# Side-chain changes in a minibinder against a head-to-tail stopper

The target is the head-to-tail stopper from Paenibacillus.

Target sequence: MPMGISLRQQVTVYPPDSDDPNNPTPDSDPFKLRCRFQEGTEVVSDQHGREVVSSAQIFLDKFANVSAASEYEYVDETGAARRYTTVTTARKRWLNGKTILTVVYVK

Starting minibinder: SPEEEAEREFVRLMQELHREIKRNGDPERMKEIIEEIARVLDESGNRWLMWLFMMDMAMWLEKFVIPPEVLKVAEKYMDKYDRILDEAEAAANQ

Co-folded model of the target and the binder:
């Protein structure tokens, strides 16, 4: 958690090209989403139960249009850009059980 | 501008709330700050700031011990702003 509150964090989302011949995803231009971006190593489980290391987390709106094959570019406050691939996605819930945001674990 | 003023006030209030929570301060002060944040959010109508409030509160709950009475006030506004954001998303998709 940063000590200060940032109002300006964004990621660029690079949607996947279609890899599924039965349900192809249309090619889409990259787009930007406002977010909270948090660097930090975490071990997470993927959909097969394998432990995978993520290097950062991207906190997005619960309606964010992202998929497991999406890639992301984050430009930090110094102007340094880095590209990330999705490790896994999770829904974060409030105390009442309601989903309030999407977390993408990336590497 | 009025938008920039709301952003500055929001940041100030969020930083104060974070500090009070982090030091296990006064629950009444925490609730007062949340009410002030809500006034800024309601007056500005800034949906991005509403989202930031919800996200930061959810993140802080995982890291800090927050008094139950403070959580109740926060949940009220989290529910309100989540509903506002849901309605805005639904309208954009019509």
């Amino acid at each position: 958690m940063p000590m200060g509150i940032s109002l300006r964090q964004q990621v660029t989302v690079y949607p996947p090209d279609s890899d599924d011949p039965n349900n192809p995803t249309p090619d889409s231009d990259p787009f930007k989403l406002r977010c909270r971006f948090q660097e930090g190593t975490e071990v997470v489980s993927d959909q097969h139960g394998r432990e995978v290391v993520s290097s950062a987390q991207i906190f997005l709106d619960k309606f964010a249009n992202v998929s497991a094959a999406s890639e992301y570019e984050y430009v930090d406050e110094t102007g340094a850009a880095r590209r990330y691939t999705t490790v896994t996605t999770a829904r974060k819930r409030w105390l009442n059980g309601k989903t309030i945001l999407t977390v993408v674990y990336v590497k | 501008s009025p938008e920039e003023e709301a952003e500055r006030e929001f940041v100030r209030l969020m930083q104060e709330l974070h500090r009070e929570i982090k030091r296990n301060g006064d629950p009444e002060r925490m609730k007062e700050i949340i009410e002030e944040i809500a006034r800024v959010l309601d007056e500005s109508g800034n949906r991005w700031l509403m989202w930031l409030f919800m996200m930061d509160m959810a993140m802080w709950l995982e890291k800090f011990v927050i008094p139950p009475e403070v959580l109740k006030v926060a949940e009220k506004y989290m529910d309100k702003y989540d509903r506002i954001l849901d309605e805005a998303e639904a309208a954009a998709n019509q």

Every structure and outcome here is computed from a predicted interface rather than measured.

## E89H

Does the E89H variant show enhanced predicted affinity over the starting design? Yes, it does. On binder helix 4, both Glu89 and its replacement lie against target Phe63. Histidine may suit that aromatic neighbor better because it offers a flat ring in place of a negative charge. E89H is kept, and this variant becomes the reference, the best design so far, on which the next trial is built.

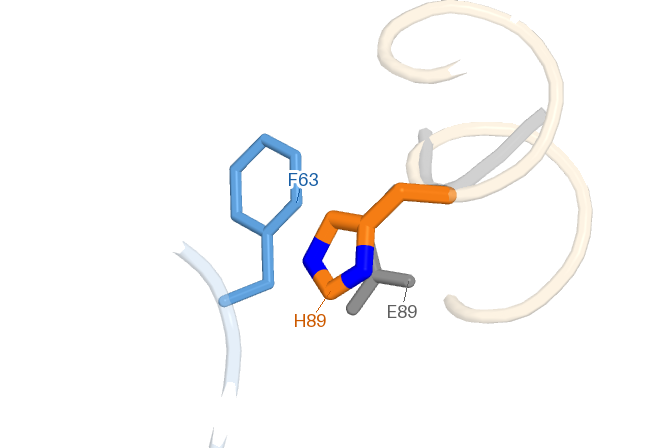
E89H beside target Phe63, with the old side chain gray, the new one orange and the target residue blue. The close-ups each come from a single predicted structure, whose polar contacts are dashed; a bond that most other predictions lack is treated as absent in the text.

## E75L/H89M

Does E75L/H89M damage the interface? Yes, predicted binding suffers badly. In the reference, binder Glu75 touches target Trp94 and binder His89 touches target Phe63. The variant cannot be placed reliably on the target, so its contacts offer no explanation, and neither helix 4 change can be singled out.

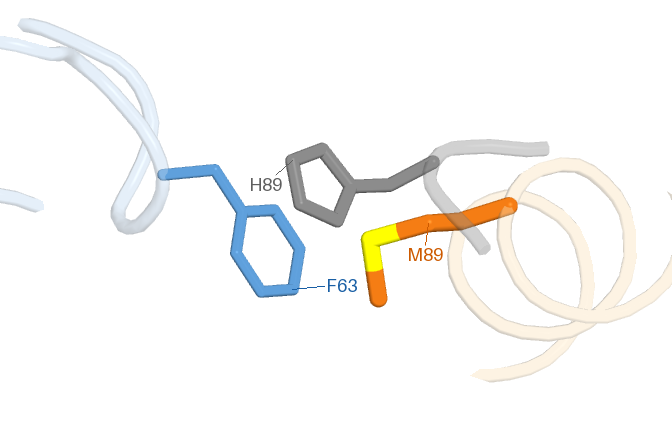
H89M near target Phe63, with the variant laid onto the earlier design's pose.

## E75F

Does E75F compromise recognition of the target? Yes, modelled recognition is poorer. Binder Phe75 keeps the glutamate's contact with target Trp94 and also reaches Leu95 in the same loop. On binder helix 3, however, Met54 leaves target Ile100, while Met57 and Ala58 leave target Trp94. The bulky ring may gain its contact at the expense of the neighboring helix.

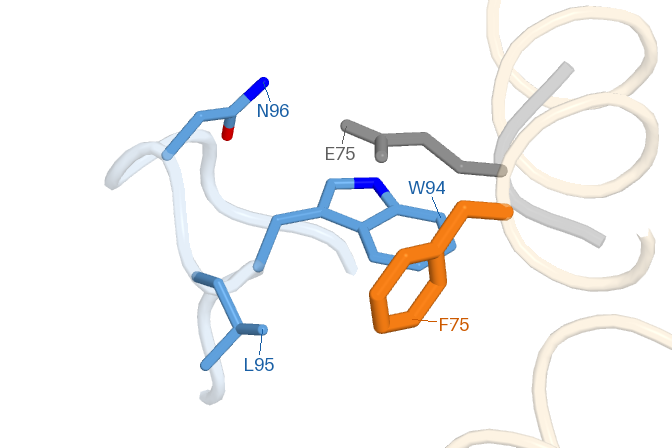
E75F with target Trp94, Leu95 and Asn96.

## Q15W/H89M

Is Q15W/H89M expected to bind more tightly than the reference? No, less tightly. On binder helix 1, Gln15 touches target Ile5, and tryptophan extends that reach to target Met1 and Pro2. Meanwhile binder Met89 fails to hold the histidine's contact with target Phe63, and binder Met54 loses target Ile100. Giving up the ring at position 89 is a plausible cost, though either change could be responsible.

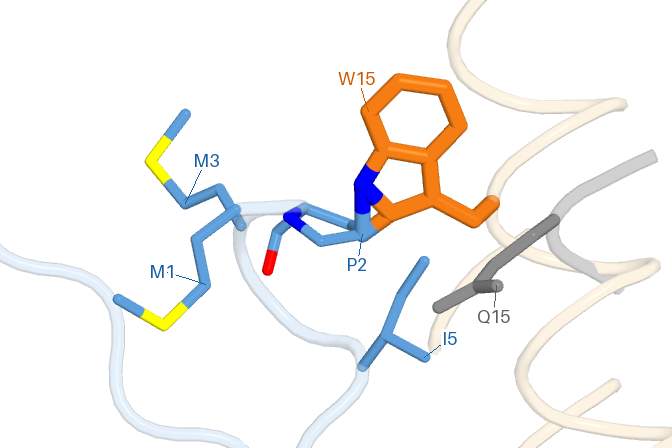
Q15W with target Met1, Pro2, Met3 and Ile5.

## E7K

Can you tell whether E7K harms the interface? It does: binding is predicted to suffer. Glu7, on binder helix 1, rests against target Leu7 and forms a salt bridge with target Arg8. Lysine keeps the leucine contact but loses the bridge. It also brings a positive charge near the arginine, which may be the greater problem.

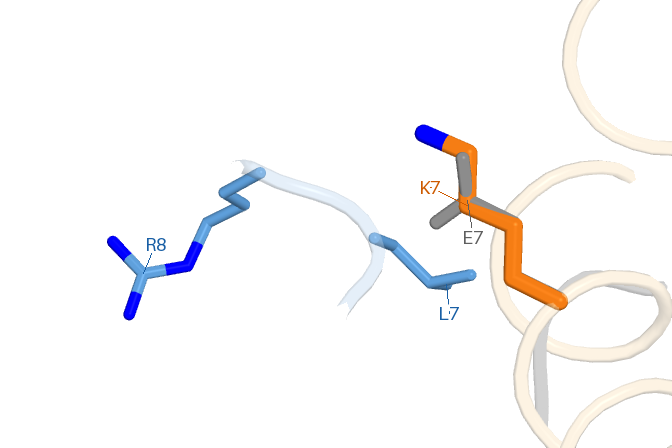
E7K with target Leu7 and Arg8.

## H18D/D82Q

Does H18D/D82Q impair recognition? No, predicted recognition improves. Position 18, on binder helix 1, has no lasting target contact as either histidine or aspartate. On helix 4, Asp82's salt bridge with target Lys62 gives way to a hydrogen bond from Gln82 to target Asn96. Elsewhere, binder Leu49 gains target Leu7 and binder Glu75 gains target Leu95, while binder Trp51 and Glu62 lose their packing against target Cys35 and Lys92, respectively.

The longer, neutral amide may fit this target loop better, but the trial does not separate the two changes. Both enter the reference.

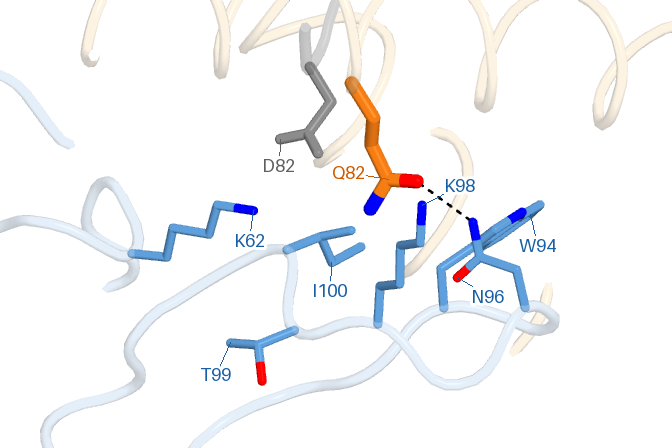
D82Q with target Lys62, Trp94, Asn96, Lys98, Thr99 and Ile100.

## A58V/L61V

Does A58V/L61V enhance affinity over the reference? Yes, computed affinity rises. Both positions lie on binder helix 3. Where Ala58 touches only target Trp94, Val58 also reaches target Arg93, Ile100 and Leu101. The smaller Val61 preserves the leucine's contacts with target Trp94 and Leu95. Binder Trp51 gains a hydrogen bond to the backbone of target Ile100, although binder Phe10 and Leu52 leave target Leu7, and binder Glu75 leaves target Leu95.

Adding bulk at one position and trimming it a turn away may seat the helix more snugly. The pair is carried forward together.

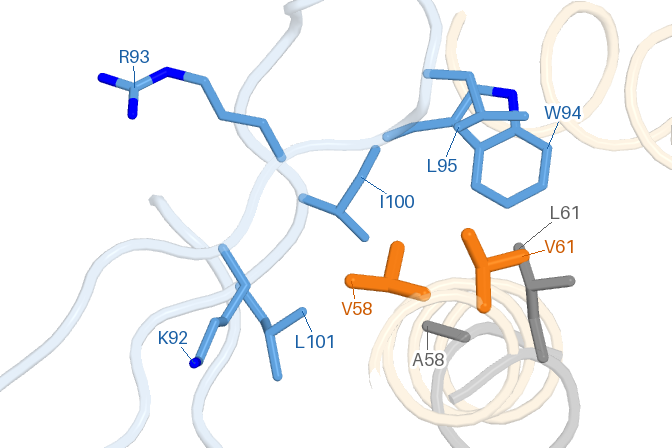
A58V/L61V with target Lys92, Arg93, Trp94, Leu95, Ile100 and Leu101.

## Q15I/A74R

Would you say that Q15I/A74R damages the interface? Yes, modelled binding is much weaker. Binder Gln15 only grazes target Ile5, whereas Ile15 meets target Pro2. On binder helix 4, Ala74 has no stable partner, but Arg74 reaches target Trp94. Binder Met57 loses that same tryptophan, binder Val58 loses target Arg93, and the hydrogen bond from binder Trp51 disappears. The long arginine may crowd helix 3, though its effect is not isolated.

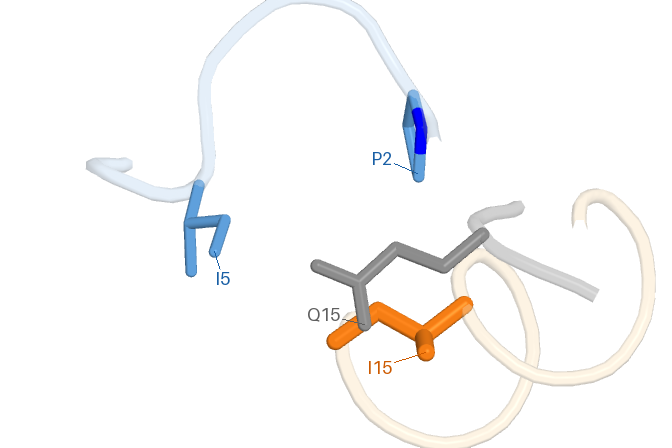
Q15I with target Pro2 and Ile5.

## M55I

Does M55I compromise recognition? Yes, recognition is predicted to decline. Met55, on binder helix 3, spans target Arg36, Phe59 and Leu101, all in strands. Isoleucine keeps the hydrophobic partners but misses the arginine. Binder Trp51 also loses its hydrogen bond, and binder Val58 parts from target Arg93 and Leu101. A long, flexible side chain seems to fit here better than a shorter, branched one.

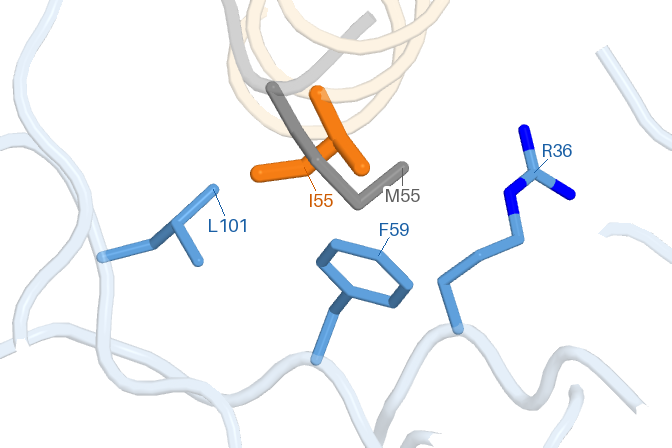
M55I with target Arg36, Phe59 and Leu101.

## E7I/E75L

Does E7I/E75L raise predicted affinity? No, it lowers it sharply. Binder Ile7 still touches target Leu7 but cannot form the glutamate's salt bridge with target Arg8. Binder Leu75 adds target Leu95 to the existing Trp94 contact. Elsewhere, binder Val11 and Leu49 come away from target Leu7, and binder Trp51 loses its hydrogen bond. Replacing both acids with hydrophobic side chains may shift the binder on this rather basic surface.

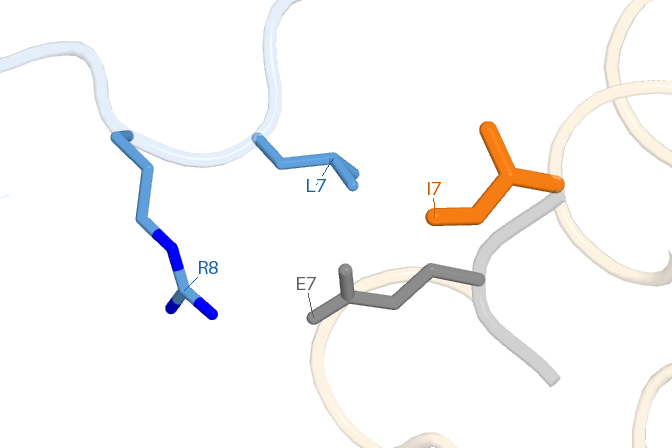
E7I with target Leu7 and Arg8.

## W48Q/M59E

Can you say whether W48Q/M59E hurts the interface? It does, and the predicted loss is large. On binder helix 3, Trp48 hydrogen-bonds to the backbone of target Leu7 and lies against target Arg34 and Cys35. Glutamine merely brushes that leucine and arginine. Binder Glu59 keeps the methionine's contact with target Phe59, but sets a charge beside a nonpolar ring. Binder Trp51 loses its hydrogen bond, and binder Val58 some of its packing. Either change could plausibly be costly.

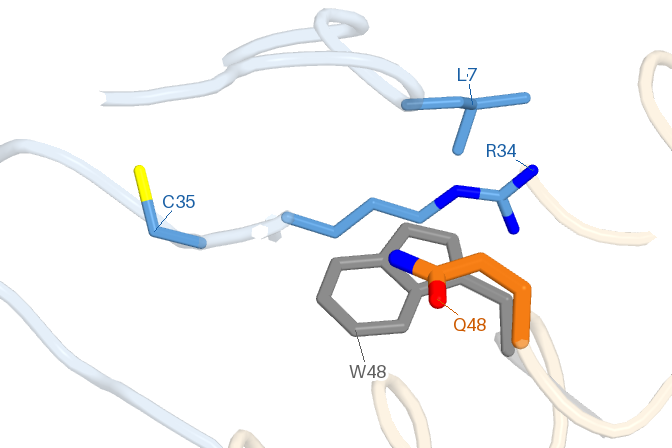
W48Q with target Leu7, Arg34 and Cys35.

## Q15L/E75L

Is recognition compromised by Q15L/E75L? Yes, the modelled variant fares worse. Binder Leu15 settles against target Pro2 and Ile5, where glutamine only skims the isoleucine, and binder Leu75 touches target Trp94 as glutamate does. Yet binder Trp51 loses its hydrogen bond, and binder Met57 and Val58 lose target Trp94 and Arg93, respectively. Extra packing near the target's N-terminus apparently does not repay the losses along helix 3.

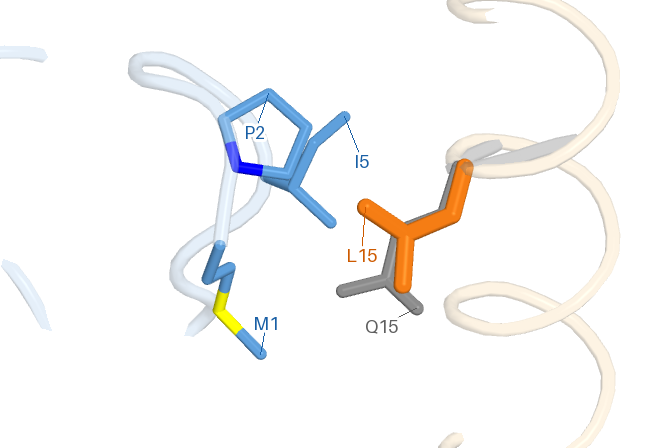
Q15L with target Met1, Pro2 and Ile5, with the old binder laid onto the new pose.

## M55I/M78F

Does M55I/M78F show enhanced affinity over the reference? No, predicted affinity is greatly diminished. Binder Ile55 again misses target Arg36, with the same losses at binder Trp51 and Val58. On binder helix 4, Phe78 keeps the methionine's contact with target Trp94 and adds target Ile100. Since the pair falls further than M55I alone, the rigid ring probably adds a cost in this setting.

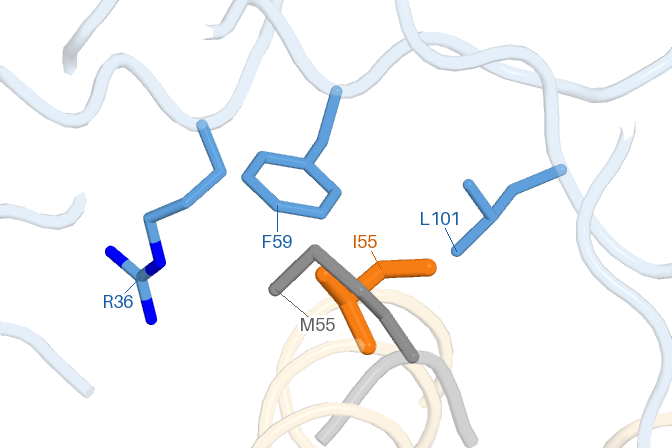
M55I, as part of the paired change, with target Arg36, Phe59 and Leu101.

## L49K

Would you expect L49K to damage the interface? No, predicted binding holds about level. On binder helix 3, lysine touches target Leu7 as Leu49 does. Its hydrocarbon stem may supply the packing while its charged tip stays in water. With no clear gain, the reference keeps leucine.

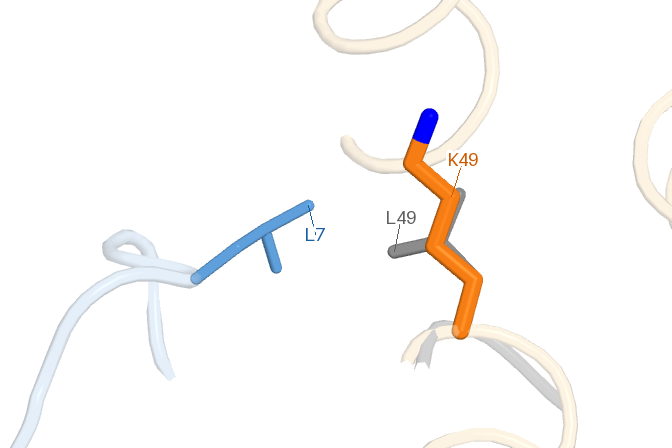
L49K beside target Leu7.

## M57Y/D79L

Does M57Y/D79L weaken recognition? Yes, in the prediction it does. Tyr57, on binder helix 3, retains the methionine's contact with target Trp94. On helix 4, Leu79 touches target Asn96 but cannot hydrogen-bond to it as Asp79 does. Despite some new packing elsewhere, binder Trp48 loses target Cys35, binder Val58 loses target Arg93, and binder Trp51 loses its hydrogen bond. This trial alone cannot say which change matters more.

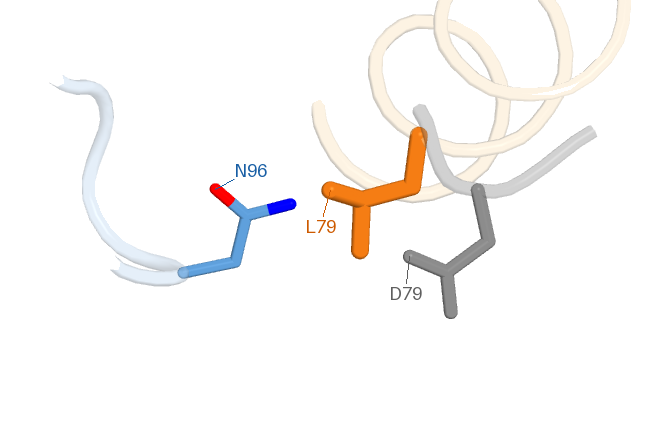
D79L beside target Asn96.

## V58M/V61L

Is affinity enhanced by V58M/V61L? No, computed affinity drops. Compared with valine, binder Met58 gains target Lys92 but gives up target Leu101, while binder Leu61 keeps target Trp94 and Leu95. Binder Met57 loses that tryptophan, and binder Trp51 its hydrogen bond. The larger side chains may prevent helix 3 from seating as closely.

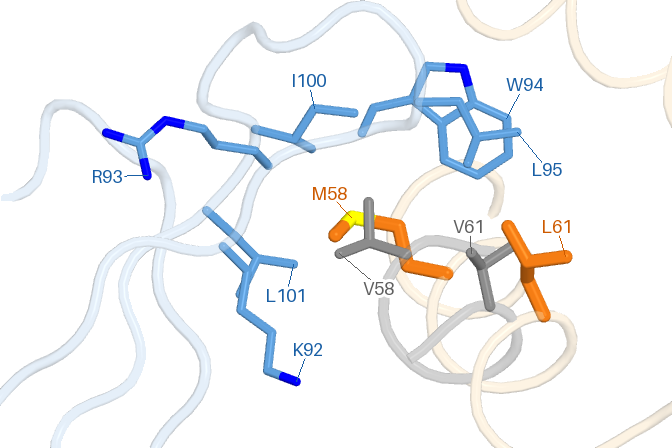
V58M/V61L with target Lys92, Arg93, Trp94, Leu95, Ile100 and Leu101.

## E7D/D79L

Can you tell whether E7D/D79L damages the interface? It does not: binding is predicted to stay about the same. Binder Asp7 keeps target Leu7 but loses the salt bridge to target Arg8, and binder Leu79 replaces a hydrogen bond to target Asn96 with a glancing contact. Unless the changes offset each other, neither polar link seems essential. That points, tentatively, to charge reversal as the trouble in E7K and to tyrosine in M57Y/D79L. The reference stands.

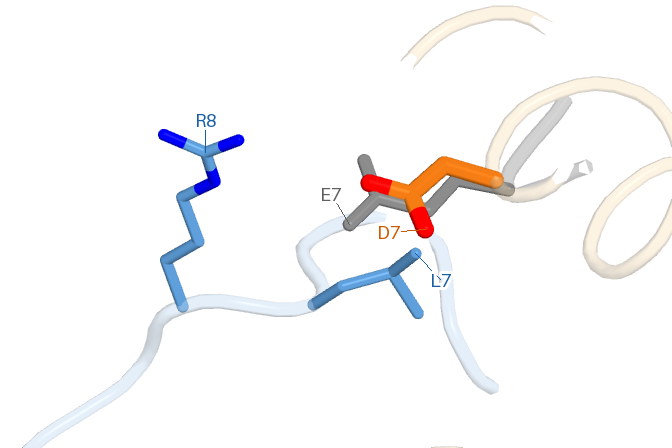
E7D with target Leu7 and Arg8.

## H18D/A58V/L61V/D82Q/E89H

Which design comes out best overall? It is the one carrying H18D/A58V/L61V/D82Q/E89H, predicted to bind far better than the start, with a confidently modelled interface.

Final sequence: SPEEEAEREFVRLMQELDREIKRNGDPERMKEIIEEIARVLDESGNRWLMWLFMMDMVMWVEKFVIPPEVLKVAEKYMDKYQRILDEAHAAANQ

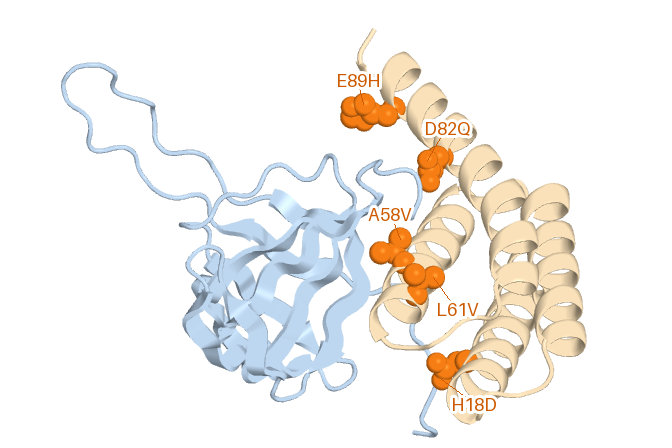
The whole final complex, with the target pale blue, the binder pale orange and the side chains that differ from the start as orange spheres.

So what does this target want from a binder? The predictions favor a closely fitted, largely hydrophobic helix 3. That means binder Trp48 against target Arg34 and Cys35, a flexible Met55 across target Arg36, Phe59 and Leu101, and a nonpolar Met59 beside that phenylalanine. Compact valines at binder positions 58 and 61 suit the region around target Trp94. The hydrogen bond from binder Trp51 to the backbone of target Ile100 appears to mark a good fit: once it is present, every variant that fares worse loses it.

Around this core, the predictions favor polar binder residues: histidine at 89 against target Phe63, an acid at 7 near target Arg8, glutamate at 75 beside target Trp94, and glutamine at 82 near target Asn96, the last tested only alongside H18D. Binder Asp56, Glu62 and Asp86 form salt bridges with target Arg36, Lys92 and Lys62, respectively, though no trial tests them.

The predictions disfavor a positive charge at binder position 7, isoleucine at 55 and phenylalanine at 75. Less directly, the paired changes argue against leucine at 75, hydrophobic replacements at 15 and more bulk around target Trp94. A new contact is unlikely to help if it unsettles helix 3.